# Shaping a nanobody against a phage membrane lipoprotein

The starting design is a 117-residue nanobody that sits against a largely helical surface of a membrane lipoprotein from an unclassified Caudoviricetes phage. Structures and outcomes here are all computed, not measured: each effect on binding is predicted by evaluating a modelled interface.

Target sequence: MKTKLLLIAALLSSPTVQADKFTLDSEVCEYYGTLTLLTLEYKKRGLPFDGLMKYMTADNVNVAGYEIYVVAASAYNTNSVYLNGVEIAIDEDVERNVVNHCMIGRTAE

Starting nanobody: QVQLAESGGGLVQPGGSLRLSCSASGGSLSYYNMGWYRQAPGKQRELVASISGSSSGDTNYADSVKGRFTISRDNVEKRVYLEMNNLKPEDTAVYYCNAELFGLEYWGQGTQVTVSS

Folding the sequences together gives this model.
């Protein structure tokens, strides 16, 4: 493959031409980490989960709605986050752990 | 928790320039809707500029600052900037950084901008 665009992306693994799979996966996984923290803040403040659900239909994110619901509902209603069938304990490192587990699962695809 | 702190305010003459910076800690800024607001004495806090957390990064400006102010963000450094050019006395206010996602808002403590001869 010899186009200038494809050669740069393939040879350098550079995001300057087109987002690669790692960049796209990082964006999705960072979103799940952020969602976890915001859900825990809702829980801490006693805000109703249904209020959070109104924002789950926004088009400003690139993730599946069911997975978003499972992450938020598990964080709100239990002591664990469930992401792609993996249970992640809620502790002081939960954001990082959610991102890391998300990346591990997506790298294997 | 996202925690915000503004800097870069000060005293400047009319026609001058300032660059405000808002730093964040306690989480990623990715996907947050970010904004700069200002409040002059005796007035309500008003939106100055905003930048969407969506991938498009759409910006919006108050009519009074269009063409003079530019909002930008750096998610790697966890910063949001407000570049202010051609400053006027009516720009004098306390400027606040704001982050919003899913109905939760976070505010900085504010930085004073004073435009006077």
């Amino acid at each position: 493959m010899k186009t200038k665009l494809l050669l740069i992306a393939a040879l350098l693994s550079s995001p300057t031409v087109q987002a690669d799979k790692f960049t796209l996966d990082s964006e999705v996984c960072e979103y799940y980490g952020t969602l976890t923290l915001l859900t825990l803040e809702y829980k801490k403040r006693g805000l109703p989960f249904d209020g959070l659900m109104k924002y789950m239909t926004a088009d400003n994110v690139n993730v599946a709605g069911y997975e978003i619901y499972v992450v938020a509902a598990s964080a709100y209603n239990t002591n664990s986050v469930y992401l792609n069938g993996v249970e992640i304990a809620i502790d002081e490192d939960v954001e990082r752990n959610v991102v890391n587990h998300c990346m591990i699962g997506r790298t294997a695809e | 928790q996202v925690q915000l702190a503004e800097s870069g305010g000060g005293l400047v003459q009319p026609g001058g320039s300032l660059r405000l910076s808002c730093s964040a800690s306690g989480g990623s800024l990715s996907y947050y809707n970010m904004g700069w607001y200002r409040q002059a004495p005796g007035k309500q806090r008003e939106l100055v500029a905003s930048i969407s957390g969506s991938s498009s990064g759409d910006t919006n400006y108050a009519d009074s600052v269009k063409g003079r102010f530019t909002i930008s963000r750096d998610n790697v450094e966890k910063r949001v900037y407000l570049e202010m050019n051609n400053l006027k006395p009516e720009d004098t206010a306390v400027y606040y950084c704001n982050a919003e996602l899913f109905g939760l808002e976070y505010w900085g403590q504010g930085t004073q901008v004073t435009v006077s001869s």

Residues are numbered sequentially along each chain, not by an antibody scheme. In the binder's CDR3 loop, L101 rests on target L38, while F102 nestles among target Y31, L38, L52 and Y55 and hydrogen-bonds through its backbone to Y42. Binder L104 lies against target E41, Y42 and R45. In CDR1, binder Y31 touches the target's own Y31 and hydrogen-bonds to the backbone of target E27. Framework Q1 hydrogen-bonds to target E41.

Every mutation is in the binder. Each step modifies the current lead, the best design so far, and is compared with it.

## Step 1. What do L101W and F102I do in CDR3?

Result: Predicted binding is weaker, and the starting design remains the current lead. The variant cannot be placed reliably on the target. Tryptophan adds bulk beside target L38, while isoleucine removes the ring that lay among target Y31, L52 and Y55. Either could be responsible.

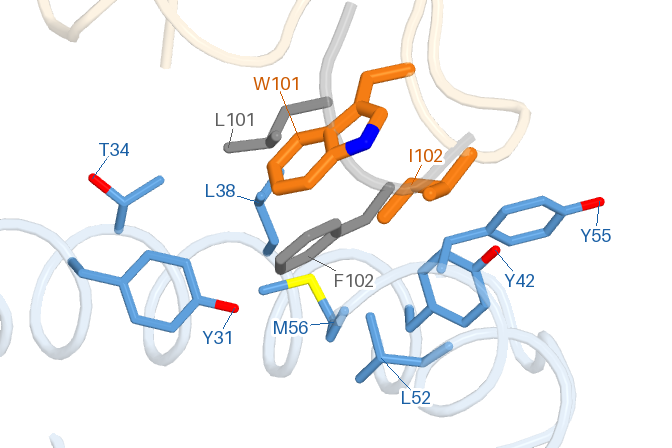
F102I and L101W near target Y31, L38 and Y55, with old side chains gray, new ones orange and target residues blue. These views use one predicted model apiece and draw its polar contacts as dashes; the discussion ignores those that don't recur across predictions.

## Step 2. How does F102I fare with Y31Q in CDR1?

Result: The pair gives weaker predicted binding and is dropped. No dependable pose emerges. Both mutations remove aromatic rings that touched target Y31, so lost packing is plausible, though their effects cannot be separated.

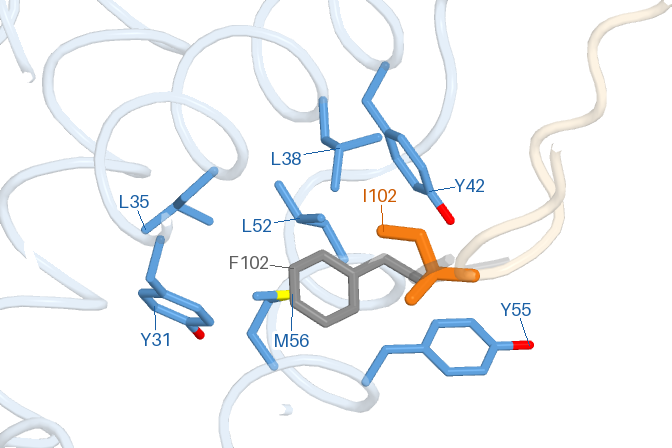
F102I with target Y31, L38, L52 and Y55.

## Step 3. What does L101F do alone?

Result: Binding is predicted to be weaker, so leucine stays. The pose becomes uncertain with this mutation alone, suggesting that a rigid ring fits poorly where leucine met target L38.

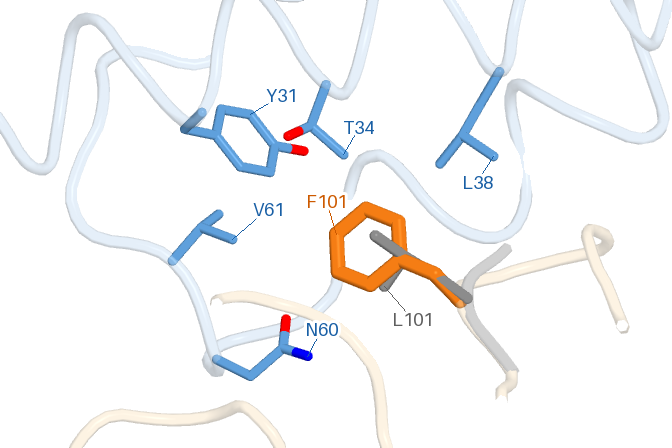
L101F, laid onto the earlier design's pose, near target Y31, T34 and L38.

## Step 4. What happens when F102Y adds a hydroxyl?

Result: Predicted binding is much stronger, and this variant becomes the current lead. Tyrosine keeps phenylalanine's packing and its backbone bond to target Y42. It adds a hydrogen bond to target Y31 and now also touches M56 and D59. The site appears to suit a ring with a polar tip, which can lie against hydrophobic side chains while bonding at their edge.

Elsewhere, binder Y31 gains contact with target E30, and binder E105 forms a backbone hydrogen bond to target R45.

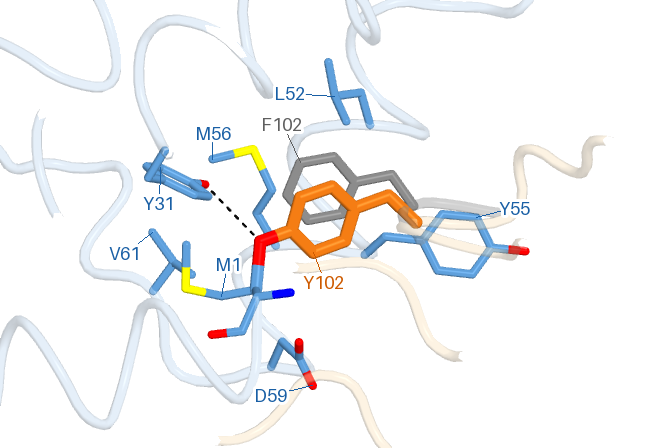
F102Y among target Y31, L52, Y55, M56 and D59.

## Step 5. What follows from G27E in CDR1 with Y102F?

Result: Predicted binding is far weaker, with no credible pose, and the current lead keeps Y102. Reverting to phenylalanine removes the hydroxyl, but the starting design holds a pose without it, which points to a cost from G27E too. Binder G27 only grazes target L37 and E95, and a glutamate there might be crowded or repelled by E95.

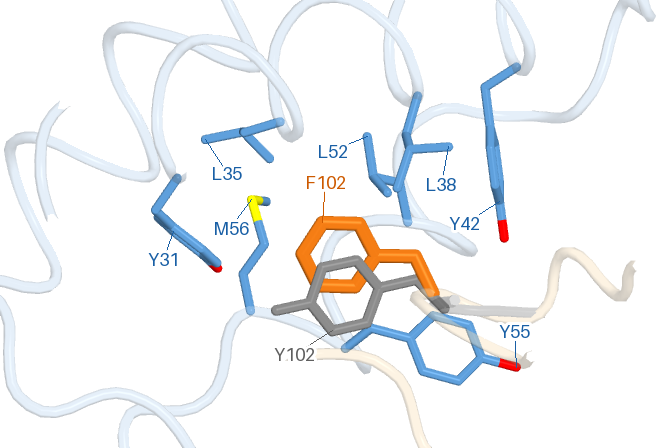
Y102F with target Y31, L38, L52 and Y55.

## Step 6. How do G27Q and Y102I compare?

Result: This pair also makes predicted binding much weaker and is discarded. The model finds no trustworthy placement. Glutamine is uncharged but still long for a position that held glycine, and isoleucine gives up both the ring and the hydroxyl at 102. Neither mutation can be singled out.

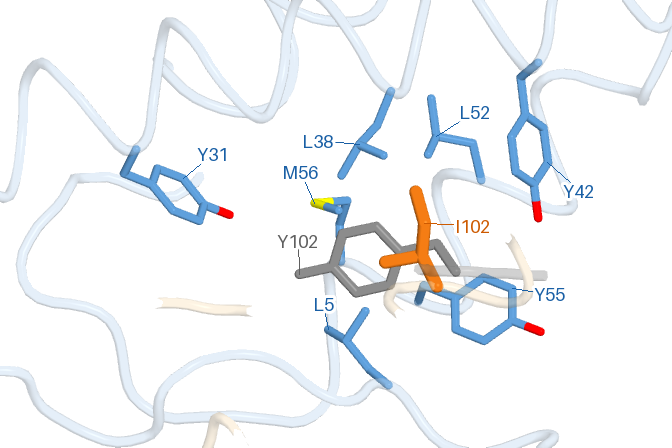
Y102I with target Y31, L38, Y42 and Y55.

## Step 7. What comes of Y32V in CDR1 with L104F in CDR3?

Result: Much weaker predicted binding leaves the current lead unchanged. Valine shortens the side chain that rested on target T34, and phenylalanine enlarges the one against target E41, Y42 and R45. With the pose uncertain, no new contacts are available to explain the loss.

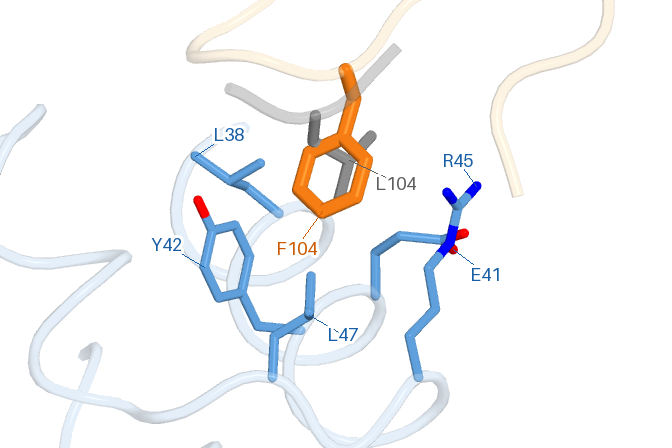
L104F beside target E41, Y42 and R45.

## Step 8. What is the effect of Y31E with L101V?

Result: Binding is predicted to be far weaker, and neither mutation is kept. Valine still reaches target L38. Glutamate still touches target Y31, but loses tyrosine's bond to the E27 backbone and its contacts with T3, K4, E30 and T34. Its charge may be unwelcome near acidic target E27 and E30.

Binder S28 and S30 also lose hydrogen bonds to target E30, and Y102 loses its bond to target Y31. New backbone bonds from binder G27 to target E95 and binder S28 to target T34 apparently do not compensate.

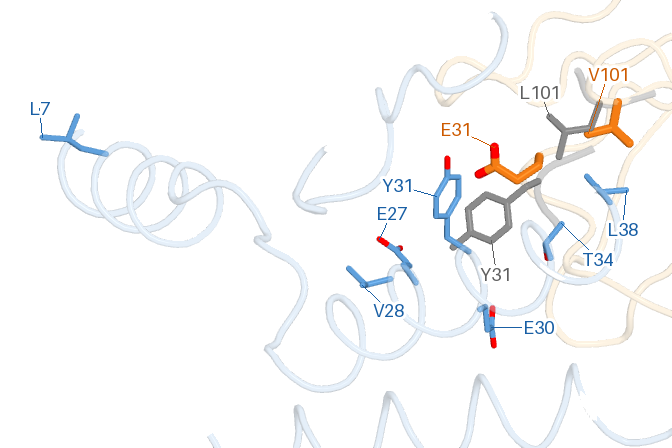
Y31E and L101V near target E27, E30, Y31 and L38.

## Step 9. What do S30R and Y31W do in CDR1?

Result: Predicted binding is stronger, and both mutations join Y102 in the current lead. Arginine trades serine's hydrogen bond to target E30 for a salt bridge with E27. Tryptophan retains the bond to the E27 backbone and spreads over target E27, E30 and Y31. A positive charge beside a broad ring seems to suit this acidic, partly aromatic patch, though the credit cannot be divided.

Binder L104 also gains contact with target L38, while binder E105 loses its bond to target R45.

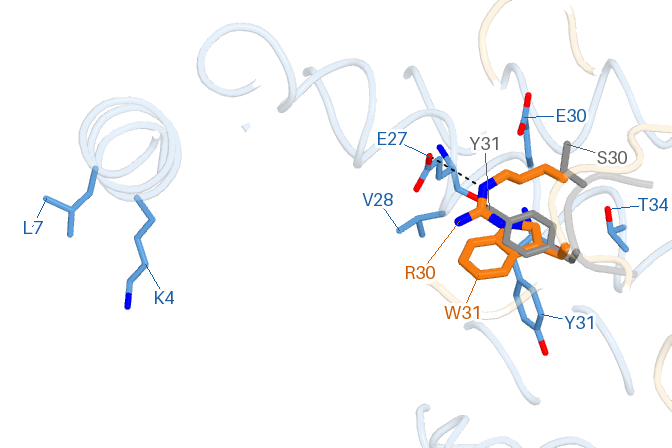
Y31W and S30R beside target E27, E30 and Y31.

## Step 10. What if R30S and W31R move the arginine along by one?

Result: The change yields weaker predicted binding, so R30 and W31 stay. Serine recovers its bond to target E30, but the salt bridge disappears. Binder R31 keeps the bond to the target E27 backbone and touches target Y31, without tryptophan's packing on E27 and E30. Positive charge alone seems insufficient here; its placement probably matters.

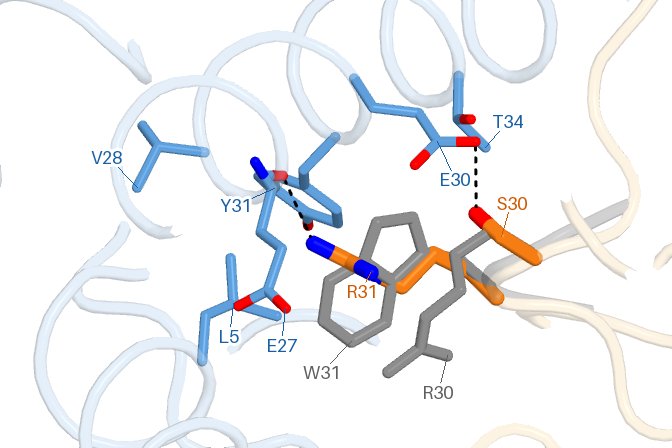
W31R and R30S near target E27, E30 and Y31.

## Step 11. How does CDR1 respond to W31L and Y32F?

Result: Predicted binding becomes much weaker, and the pair is set aside. Leucine touches target Y31 and T34 and makes a backbone bond to K4, but loses tryptophan's packing on E27 and E30 and its bond to the E27 backbone. Binder F32 meets target L38 instead of T34, and binder R30 gains a salt bridge with target E30. The loop appears to resettle less favorably, possibly for want of the large ring at 31.

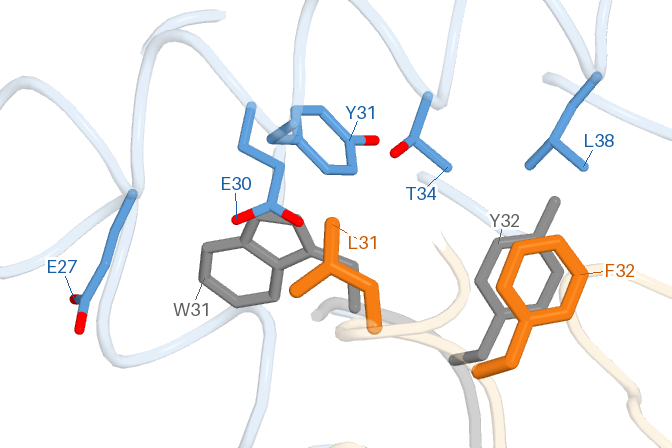
W31L and Y32F with target E27, E30, Y31, T34 and L38.

## Step 12. What does R30K with L101D do?

Result: Far weaker binding is predicted, and the current lead stands. The variant has no reliable pose. Lysine preserves the charge that paired with target E27, whereas aspartate brings a short, acidic side chain to hydrophobic target L38. That makes L101D the likelier culprit on chemical grounds, but it is not tested alone.

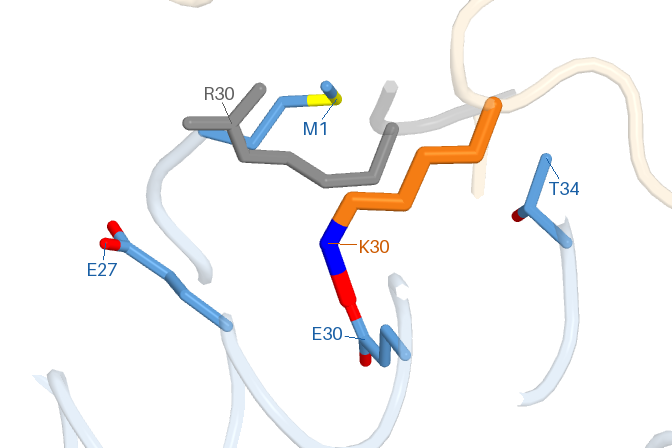
R30K near target E27, E30 and T34.

## Step 13. How do L101M and L104F fare in CDR3?

Result: Predicted binding is weaker, so both leucines remain. Methionine keeps contact with target L38 and extends to Y31 and T34. Phenylalanine holds on to target E41, Y42 and R45 and reaches L47, but leaves L38. The contacts do not clearly explain the outcome: touching more residues need not mean fitting better.

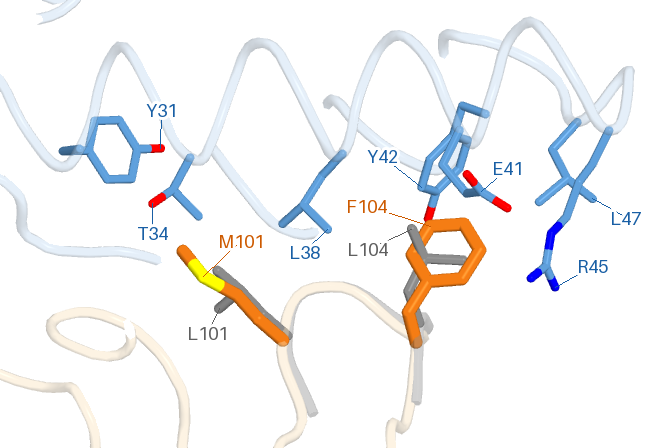
L104F and L101M along target Y31, L38, Y42, R45 and L47.

## Step 14. What happens with Y102H and L104E?

Result: These mutations make predicted binding much weaker and are not retained. The placement is uncertain. Histidine is shorter than the tyrosine that, in the current lead, hydrogen-bonds to target Y31 and D59. Glutamate puts a negative charge where leucine lay against target L38 and acidic E41. Either could disturb CDR3.

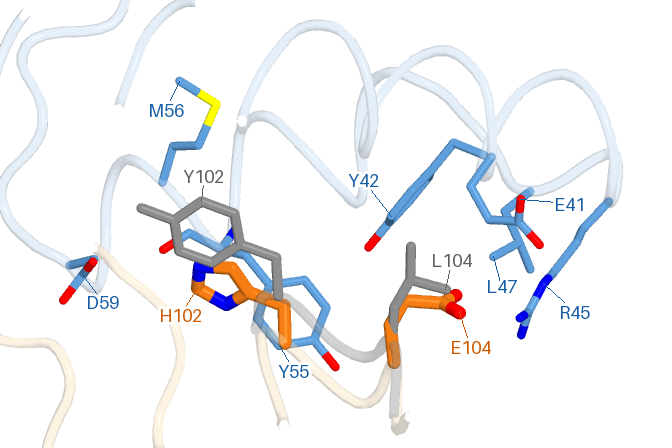
Y102H and L104E, laid onto the earlier design's pose, near target E41, Y42, R45, Y55 and D59.

## Step 15. What does Y102R do alone?

Result: Predicted binding is far weaker, and tyrosine stays. Arginine preserves the hydrogen bonds to target Y31 and Y42 and lies against L38, L52, Y55 and M56. However, it no longer packs against target Y31 and loses D59 altogether. Binder W31 also shifts toward target T34 and V61, losing its E27 backbone bond and E30 contact. The tyrosine ring may therefore help seat both loops.

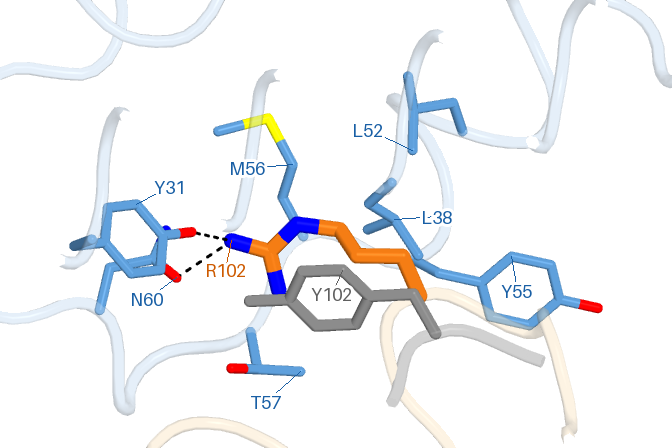
Y102R among target Y31, L38, L52, Y55 and M56.

## Step 16. What is the effect of G27S with L101K?

Result: Binding is predicted to be stronger, and both mutations enter the current lead. Serine hydrogen-bonds to target E95 from a position where glycine only brushed L37. Lysine keeps contact with target L38 and adds a salt bridge to D59, probably because its hydrocarbon stem can stand in for leucine while its charged tip reaches farther. Binder S28 also settles against target E30, and binder Y32 against target L38. Either mutation, or both, could account for the gain.

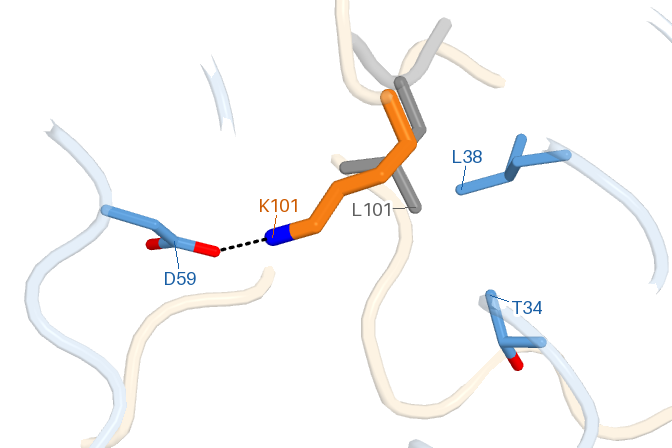
L101K with target T34, L38 and D59.

## The final design

The best design overall comes from step 16 and carries G27S, S30R, Y31W, L101K and F102Y. Its modelled interface is confident, and its predicted binding is much stronger than that of the starting design.

Final nanobody: QVQLAESGGGLVQPGGSLRLSCSASGSSLRWYNMGWYRQAPGKQRELVASISGSSSGDTNYADSVKGRFTISRDNVEKRVYLEMNNLKPEDTAVYYCNAEKYGLEYWGQGTQVTVSS

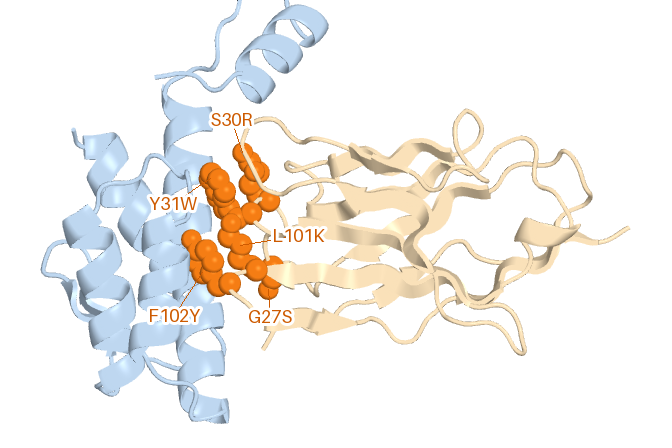
The whole final complex, with the target pale blue, the binder pale orange and side chains that differ from the start as orange spheres.

## What this target wants from a binder

The predictions favor a hydrophobic center with polar partners around it. The clearest preference is for tyrosine at binder 102, its ring among target Y31, L38, L52, Y55 and M56 and its hydroxyl near Y31 and D59. Alongside it, the favored design keeps leucine at 104 against target L38, E41, Y42 and R45, and tyrosine at 32 against target T34 and L38.

At the acidic edges, the predictions favor binder R30 facing target E27, a broad ring such as W31 over target E27 and Y31, a small hydrogen-bonding S27 by target E95, and a long, positive K101 reaching past target L38 to D59. These arrive in pairs, so their individual contributions remain uncertain.

The clearest things to avoid are phenylalanine at binder 101 and giving up tyrosine at 102, even for an arginine that preserves some of its hydrogen bonds. On evidence from paired mutations, the predictions also disfavor acidic residues at binder 27, 31, 101 and 104, loss of the ring at 31, and phenylalanine at 104.